The starting design is a 64-residue minibinder with three helices, set against a leucine-rich repeat (LRR)-containing protein from Owenweeksia hongkongensis.

Target sequence: MIWSMPARFFLLTSALLFVASSGFCQKFKNLETALKSPEKVTTLELRKDKLTSIPSEILAFKNLEILDLSNNQISEVKVDLSVLTKLHTIILSKNKLARFPMEFSSIPNLKILGLDRNPIDSIPDAIIQFRALEQLDLWDCDIEYVSLEILNMPNLSYLDLRNTYFKSEELKWISEGSKTIELKSTYGCNCD

Starting design: MDKDEAEDLLIYVWREFLDEKQINLKIDEEEEEAFLDELSKIDDLEEAVEEIEKFLQKVVDEQQ

In silico complex, binder last:
């Protein structure tokens, strides 16, 4: 039965529902509407808006906790979100990012980074700068290099590298080198 | 269900399908979008999951 969700997916879904139910937390799906009440914006979802960049207007949302920019055309990150001290979740699924967005490493409380379905080709050595990061989703990316520094991430507990260019044996060093990272990888064909 | 909910469900079932089959599967963006349009017309979750599984298997069969 495929109705049983992994605990991590359930936690992500539950966290969004919990935030929405905790009083004055509001989810906004339109930037113009959100700008009318910036102090009330805790979740902003700008999906399928044909965005080519992260709008700098997001900096007005001082209480922002969750930013979902999925299914846009964002190819680079130029905005500095470090002042958003409550921001802990960024989802950029299905965009055009070809490089790991190191610009987010300055966000002090970033815990969840969803980068699945981007043409990102590597996890760089500088990944260690994401000091608060707990969950990294790179499912269906073009990852062909993972820095050894992934093992030194102080809080990383979940890493999804399924549907990439790696065979599972090429990633065993992660699961063998860390007892705290739950690695998701795709088993390759044992063709030889 | 709305289009965003349909996409979230597709991606969830897609990940589980690949894990169960122990394969990789890339889906053409146009084919994915056309399926999402049909999926969003389904309100029953169990029916929606069944249609996703049929779609994924069809894509697997097409890439052989």
């Amino acid at each position: 039965m495929i109705w049983s969700m992994p605990a991590r997916f359930f936690l992500l879904t539950s966290a969004l529902l919990f935030v929405a139910s905790s009083g004055f937390c509001q989810k906004f799906k339109n930037l113009e509407t959100a700008l009318k009440s910036p102090e009330k914006v805790t979740t902003l979802e700008l999906r399928k808006d044909k965005l080519t960049s992260i709008p700098s207007e997001i900096l007005a949302f001082k209480n922002l906790e969750i930013l979902d920019l999925s299914n846009n055309q964002i190819s680079e990150v130029k905005v500095d979100l470090s002042v958003l001290t409550k921001l802990h979740t960024i989802i950029l699924s299905k965009n055009k990012l070809a490089r790991f967005p190191m610009e987010f490493s300055s966000i002090p409380n970033l815990k969840i980074l969803g980068l699945d379905r981007n043409p990102i080709d590597s996890i760089p050595d500088a990944i260690i700068q994401f000091r608060a990061l707990e969950q990294l989703d790179l499912w269906d990316c073009d990852i062909e290099y993972v820095s050894l520094e992934i093992l030194n991430m102080p809080n990383l507990s979940y890493l999804d590298l399924r549907n990439t260019y790696f065979k599972s044996e090429e990633l065993k060093w992660i699961s063998e080198g860390s007892k705290t990272i739950e690695l998701k990888s795709t088993y390759g064909c044992n063709c030889d | 269900m709305d289009k965003d909910e349909a996409e979230d469900l597709l991606i969830y079932v897609w990940r589980e399908f690949l894990d169960e089959k122990q394969i990789n599967l890339k889906i053409d963006e146009e084919e994915e979008e056309a399926f999402l349009d049909e999926l969003s017309k389904i309100d029953d979750l169990e029916e929606a999951v069944e249609e996703i599984e049929k779609f994924l298997q069809k894509v697997v069969d097409e890439q052989q």

Helix 1 of the binder supplies much of the interface. Its R15 forms salt bridges with the target's D116, D137 and D160, while I11, W14 and L18 gather around the target's W139. The binder's E7, D8 and, in helix 2, E32 meet a basic patch formed by the target's R47, K94 and R117. Between these helices, a loop carrying N24, L25 and K26 hydrogen-bonds to the target around N163.

All structures and outcomes here are computed predictions, with no measured affinities behind them. Each trial makes swaps in the binder and is compared with the incumbent, the best design so far.

## Trial 1

What do Y12→F, E29→Y and E53→D do? Computed binding stays about level, and the starting design remains the incumbent. Y12 only grazes the target's P6 and F9, and E29 its K96, while position 53 makes no lasting contact. The replacements hold nothing steadily, though the binder's E33 gains a salt bridge to K94.

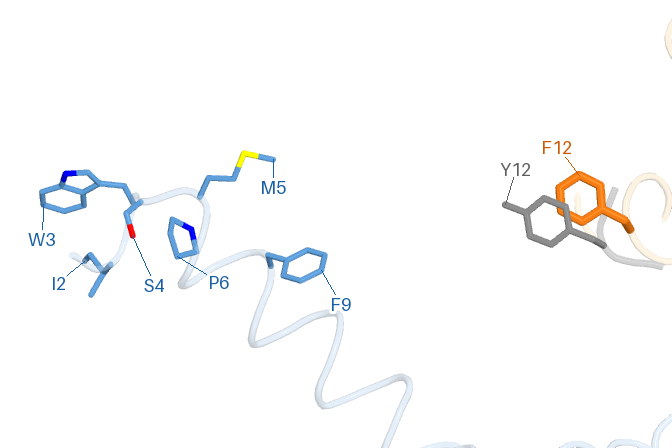
Y12→F near the target's P6 and F9, with the old side chain gray, the new one orange and target residues blue. Here and below, any dashes link polar atoms that lie close in one sampled model; a bond that most other predictions lack is treated as absent in the text.

## Trial 2

How does the design respond to E20→V and L45→M? The calculation has no real preference, so neither is kept. E20 merely brushes the target's I2, V20 finds no partner, and position 45 in helix 3 has none either way.

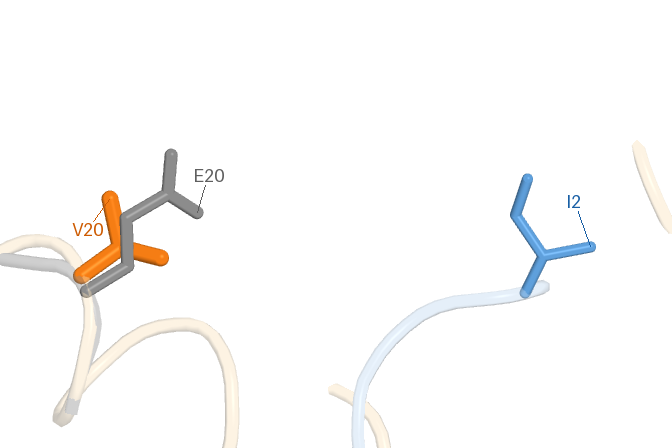
E20→V beside the target's I2.

## Trial 3

What comes of D19→L with E20→K? The pair underperforms in silico and is dropped. L19 skims the target's R162 and T186, K20 loses the faint touch on I2, and the binder shifts position. Removing acids near the positive R162 may be the cost, though the old contacts are too slight to settle it.

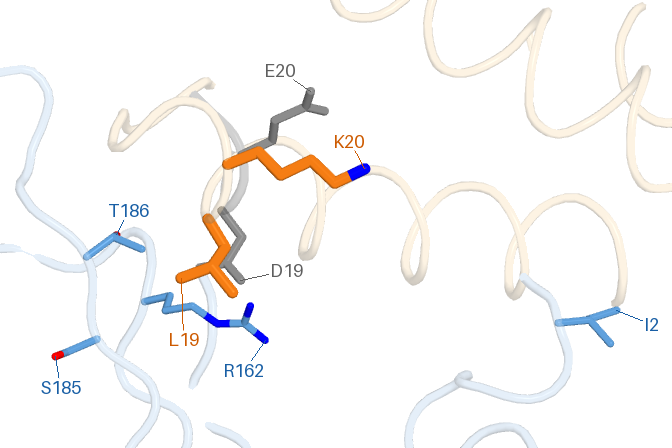
D19→L and E20→K with the target's I2, R162 and T186.

## Trial 4

How do I11→V and Y12→K fare? They are predicted to boost binding, and this variant becomes the incumbent. The smaller V11 still rests against the target's R117 but no longer reaches W139, and K12 gives up the tyrosine's glancing contacts. These losses do not explain the gain.

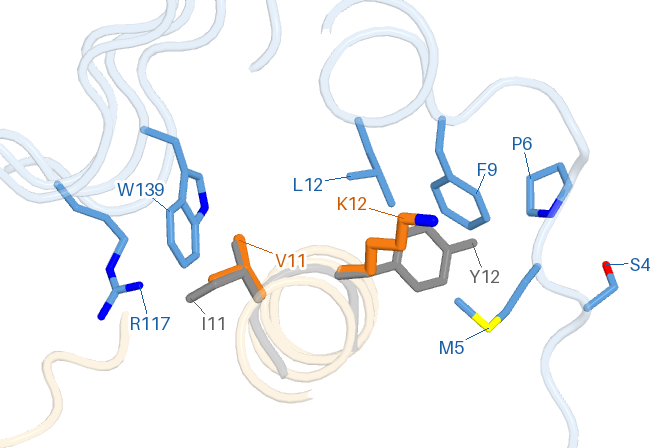
I11→V and Y12→K with the target's P6, F9, R117 and W139.

## Trial 5

What happens with K3→E, D4→N and L45→V? Computed binding goes up, and all three are carried forward. K3 sat close to the target's K48, positive against positive, whereas E3 forms a salt bridge with it. N4 stays against R47, and both it and the binder's E7 cease pairing with K48. V45 makes no steady contact. Turning repulsion into attraction is the likeliest benefit, though no swap is tested alone.

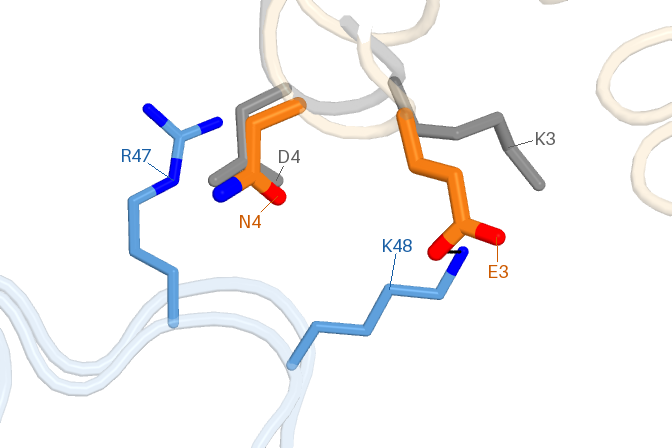
K3→E and D4→N beside the target's R47 and K48.

## Trial 6

Where do E7→V and L18→K lead? They are strongly disfavored by the calculation and are discarded. In the incumbent, E7 hydrogen-bonds to the target's N71 and pairs with K94 and R117, while L18 lies against N163. The variant cannot be placed reliably, so there are no new contacts to show which swap matters.

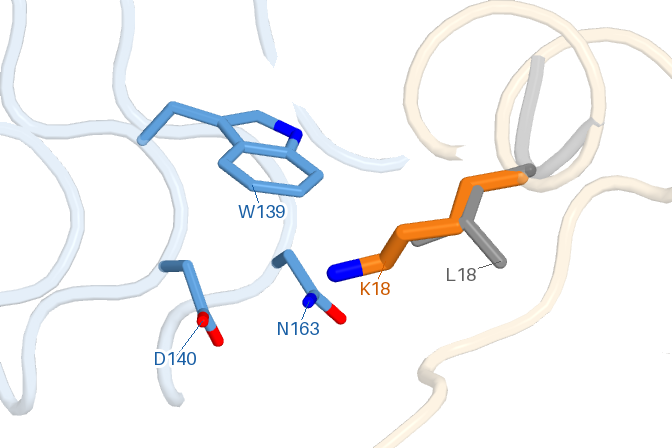
L18→K, overlaid on the earlier pose, with the target's W139, D140 and N163.

## Trial 7

What is the effect of L25→V and E29→N? Computed binding falls sharply, and the incumbent stays. V25 preserves the backbone hydrogen bond to the target's N163. E29, however, now has a salt bridge to K96, which neutral asparagine loses. That may matter more than in trial 1, when the contact was faint, but valine's branching could also strain the loop.

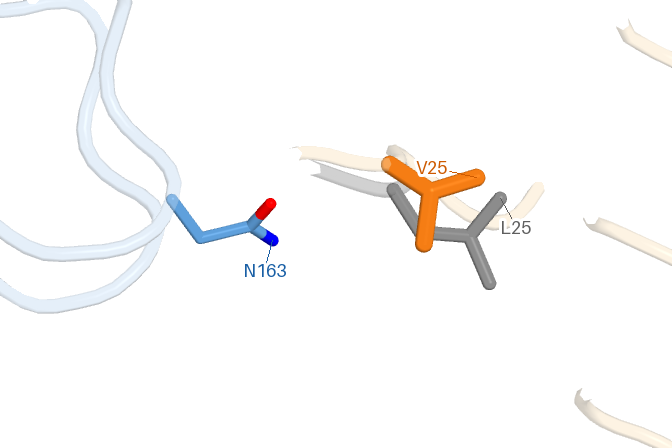
L25→V by the target's N163, with the old binder overlaid on the new pose.

## Trial 8

What follows from E7→I, N24→V and Q63→K? Predicted binding hardly moves, and the swaps are not adopted. I7 trades the glutamate's polar bonds for close contact with the target's K48 and N71. V24 stays against N163 and T186 but cannot hydrogen-bond to T186 or the backbone of T164. Position 63 remains uninvolved. A gain at one site could be masking a loss at the other.

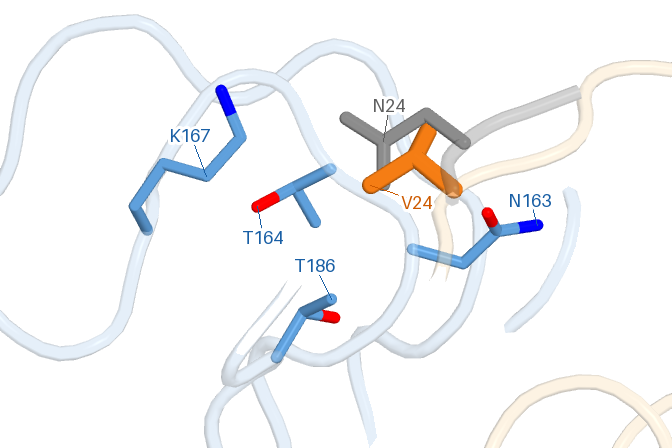
N24→V among the target's N163, T164, K167 and T186.

## Trial 9

How does the calculation judge Q22→L with I27→V? It disfavors them, leaving the incumbent in place. L22 leans on the target's Y187 as glutamine did, and position 27 has no steady partner before or after. The binder's N24 even gains hydrogen bonds to the backbone of N163 and F166, so the contacts leave the decline unexplained.

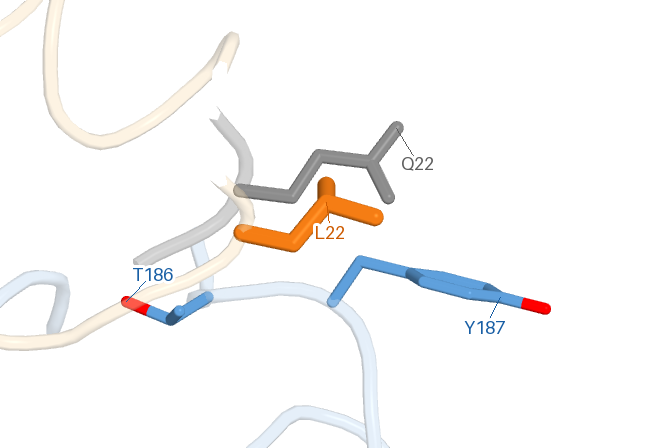
Q22→L next to the target's T186 and Y187.

## Trial 10

What do E3→D, D19→G and E33→K bring? They are predicted to destabilize the complex severely and are set aside. No dependable pose emerges. In the incumbent, E3, D19 and E33 form salt bridges with the target's K48, R162 and K94, respectively. Shortening the first acid, removing the second and reversing the third plausibly erodes that charge match, and glycine may also loosen helix 1.

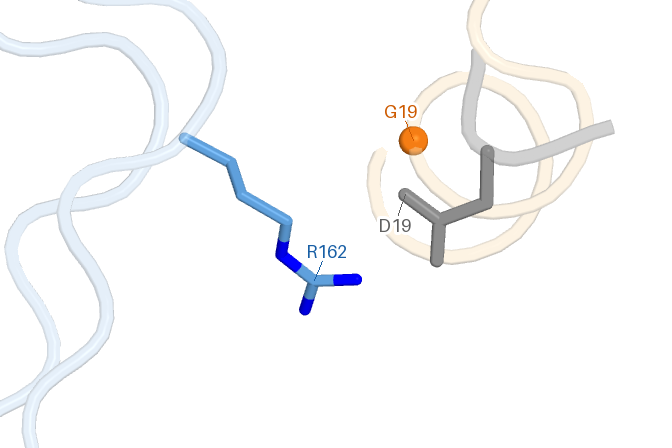
D19→G, overlaid on the earlier pose, beside the target's R162.

## Trial 11

What results from R15→K and E32→W? The variant underperforms by a wide margin in silico and is not retained. K15 keeps the target's D137 and W139 but loses D116 and D160, probably because lysine's single amine cannot span the acids as arginine's broad guanidinium does. W32 only grazes K94 and R117, where glutamate formed salt bridges. Either loss could be responsible.

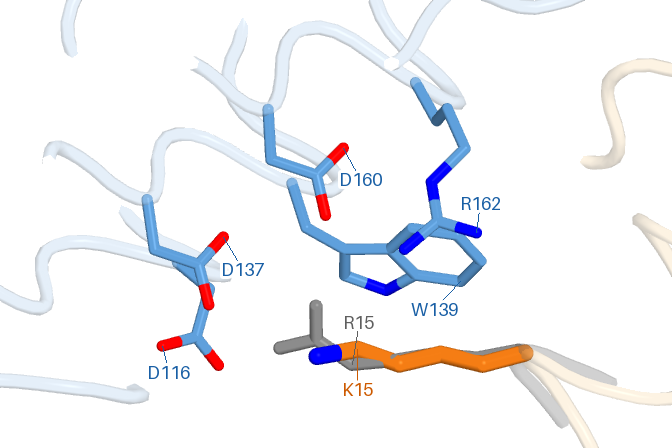
R15→K with the target's D116, D137, W139, D160 and R162.

## Trial 12

How do E7→K and Q64→E play out? They are predicted to diminish binding greatly, so the incumbent stands. K7 loses the salt bridges to the target's K94 and R117 and scarcely reaches N71. The binder moves, and its E32 parts from K94. Since position 64 has no steady contact, a positive charge facing the basic patch is the probable cause.

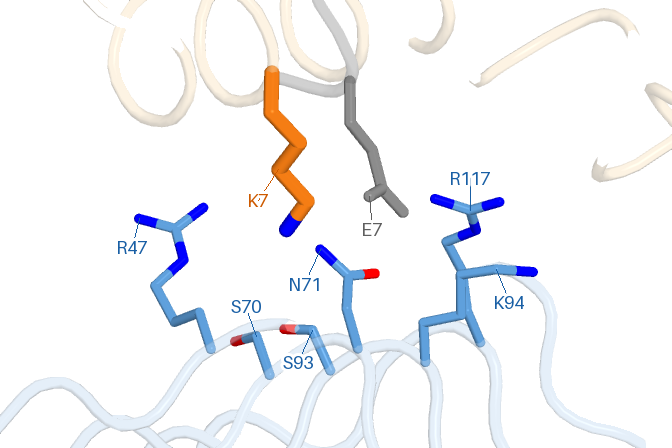
E7→K near the target's N71, K94 and R117.

## Trial 13

What about E7→R with Q64→N? Computed binding drops steeply, and both are abandoned. The variant has no trustworthy placement on the target. Arginine would face K94 and R117 where glutamate paired with them, which supports the inference that position 7 tolerates positive charge poorly.

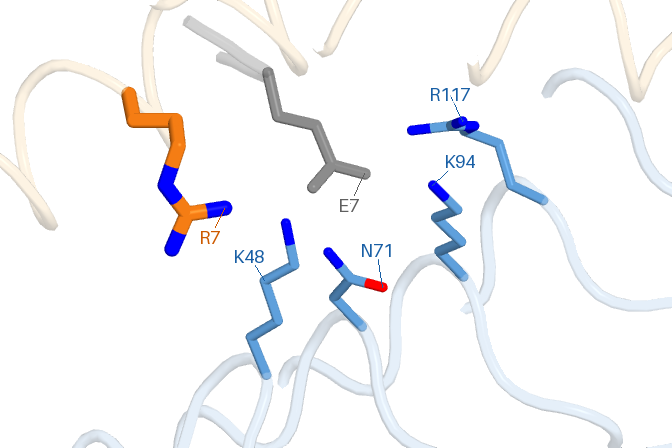
E7→R, overlaid on the earlier pose, with the target's K48, N71, K94 and R117.

## Trial 14

What changes with E7→T and W14→H? The calculation heavily disfavors the pair, and the incumbent is unchanged. T7 makes only glancing contact with the target's N71 and R117, offering neither glutamate's charge nor isoleucine's bulk. H14 still meets W139, but with a smaller ring, and the binder's E32 loses its bridge to R117. Both swaps may contribute.

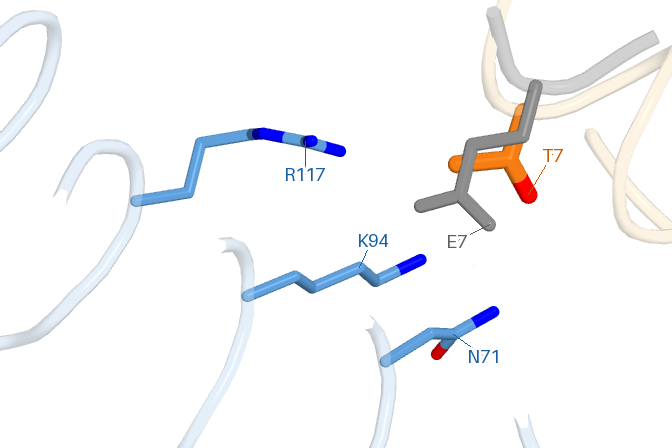
E7→T facing the target's N71, K94 and R117.

## Trial 15

How do E3→Y, V11→E and D19→E compare with the incumbent? They underperform in silico and go no further. Y3 touches the target's K48 without a salt bridge, and E19 keeps the bridge to R162 but fits less closely. E11 brings negative charge near the target's D116, a likely source of repulsion, while the binder's E7 loses its pairing with R117.

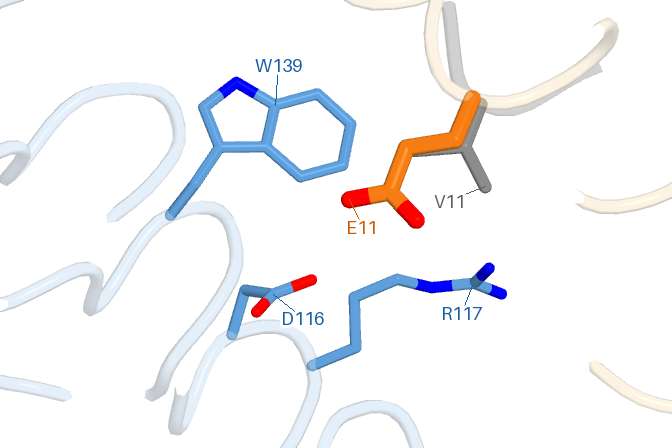
V11→E with the target's D116, R117 and W139.

## Trial 16

What do E3→W, R15→F and D19→W yield? A large loss of binding is predicted, and none is kept. The calculation finds no convincing pose. Aromatic rings cannot replace the salt bridges to the target's K48, its D116, D137 and D160 cluster, and R162, so the lost charges are a plausible explanation.

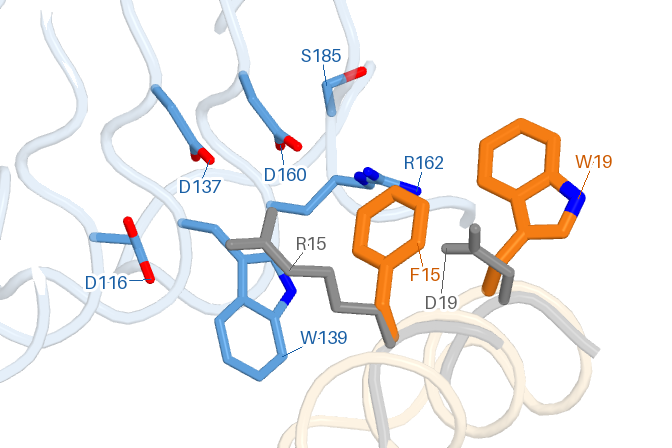
R15→F and D19→W, overlaid on the earlier pose, with the target's D116, D137, W139, D160 and R162.

## Trial 17

What happens when E7→I comes with E29→D? The pair is predicted to stabilize the complex and gives a new incumbent. I7 again trades polar bonds for contact with the target's K48 and N71. D29 keeps the bridge to K96 and adds K94, perhaps taking over from E7. In the binder's loop, N24 gains a hydrogen bond to the backbone of N163, and K26 settles against Y165. Neither swap can be credited alone.

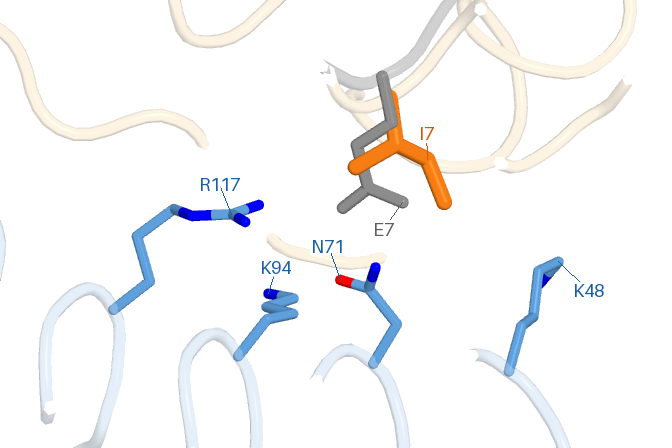
E7→I with the target's K48, N71, K94 and R117.

## Trial 18

What is the outcome of I7→M, R15→Y and L25→I? Computed binding goes far down, and the incumbent holds. M7 contacts the target's N71 and K94 instead of N71 and K48, and I25 retains the backbone bond to N163. Y15 lies against W139 and R162 but forfeits the salt bridges to D116, D137 and D160, probably the main cost.

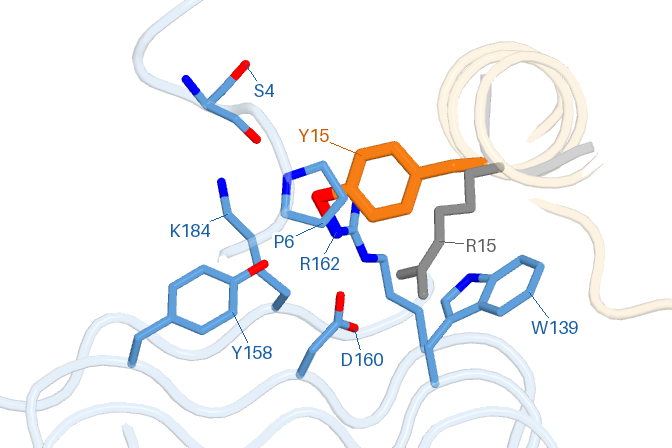
R15→Y near the target's W139, D160 and R162.

## The overall best

The best design comes from trial 17 and carries K3→E, D4→N, E7→I, I11→V, Y12→K, E29→D and L45→V. It far outperforms the starting design in silico, and its interface is predicted with confidence.

Final design: MDENEAIDLLVKVWREFLDEKQINLKIDDEEEEAFLDELSKIDDVEEAVEEIEKFLQKVVDEQQ

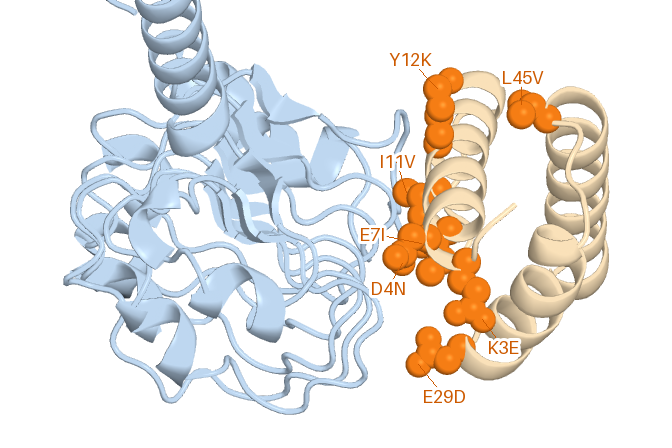
The final complex, with the target pale blue, the binder pale orange and side chains that differ from the start as orange spheres.

## What the target wants

The predictions favor arginine at binder position 15, spanning the target's D116, D137 and D160, with W14 against neighboring W139 and L18 against N163. Every variant replacing R15 does far worse, though always alongside other swaps.

They also favor acids facing the target's basic residues: E3 and E33 by K48, D8 by R47, D19 by R162, D29 by K94 and K96, and E32 by K94 and R117. Position 7 accepts glutamate or isoleucine, the latter doing best with D29, and position 11 suits a small nonpolar side chain. The best design keeps a polar loop, with Q22 at the target's Y187, N24 hydrogen-bonding around N163 and T186, and K26 pairing with D140 and D142.

The calculations argue against positive charge at binder positions 3 and 7, an acid at 11, and exchanging the charged anchors for aromatic rings.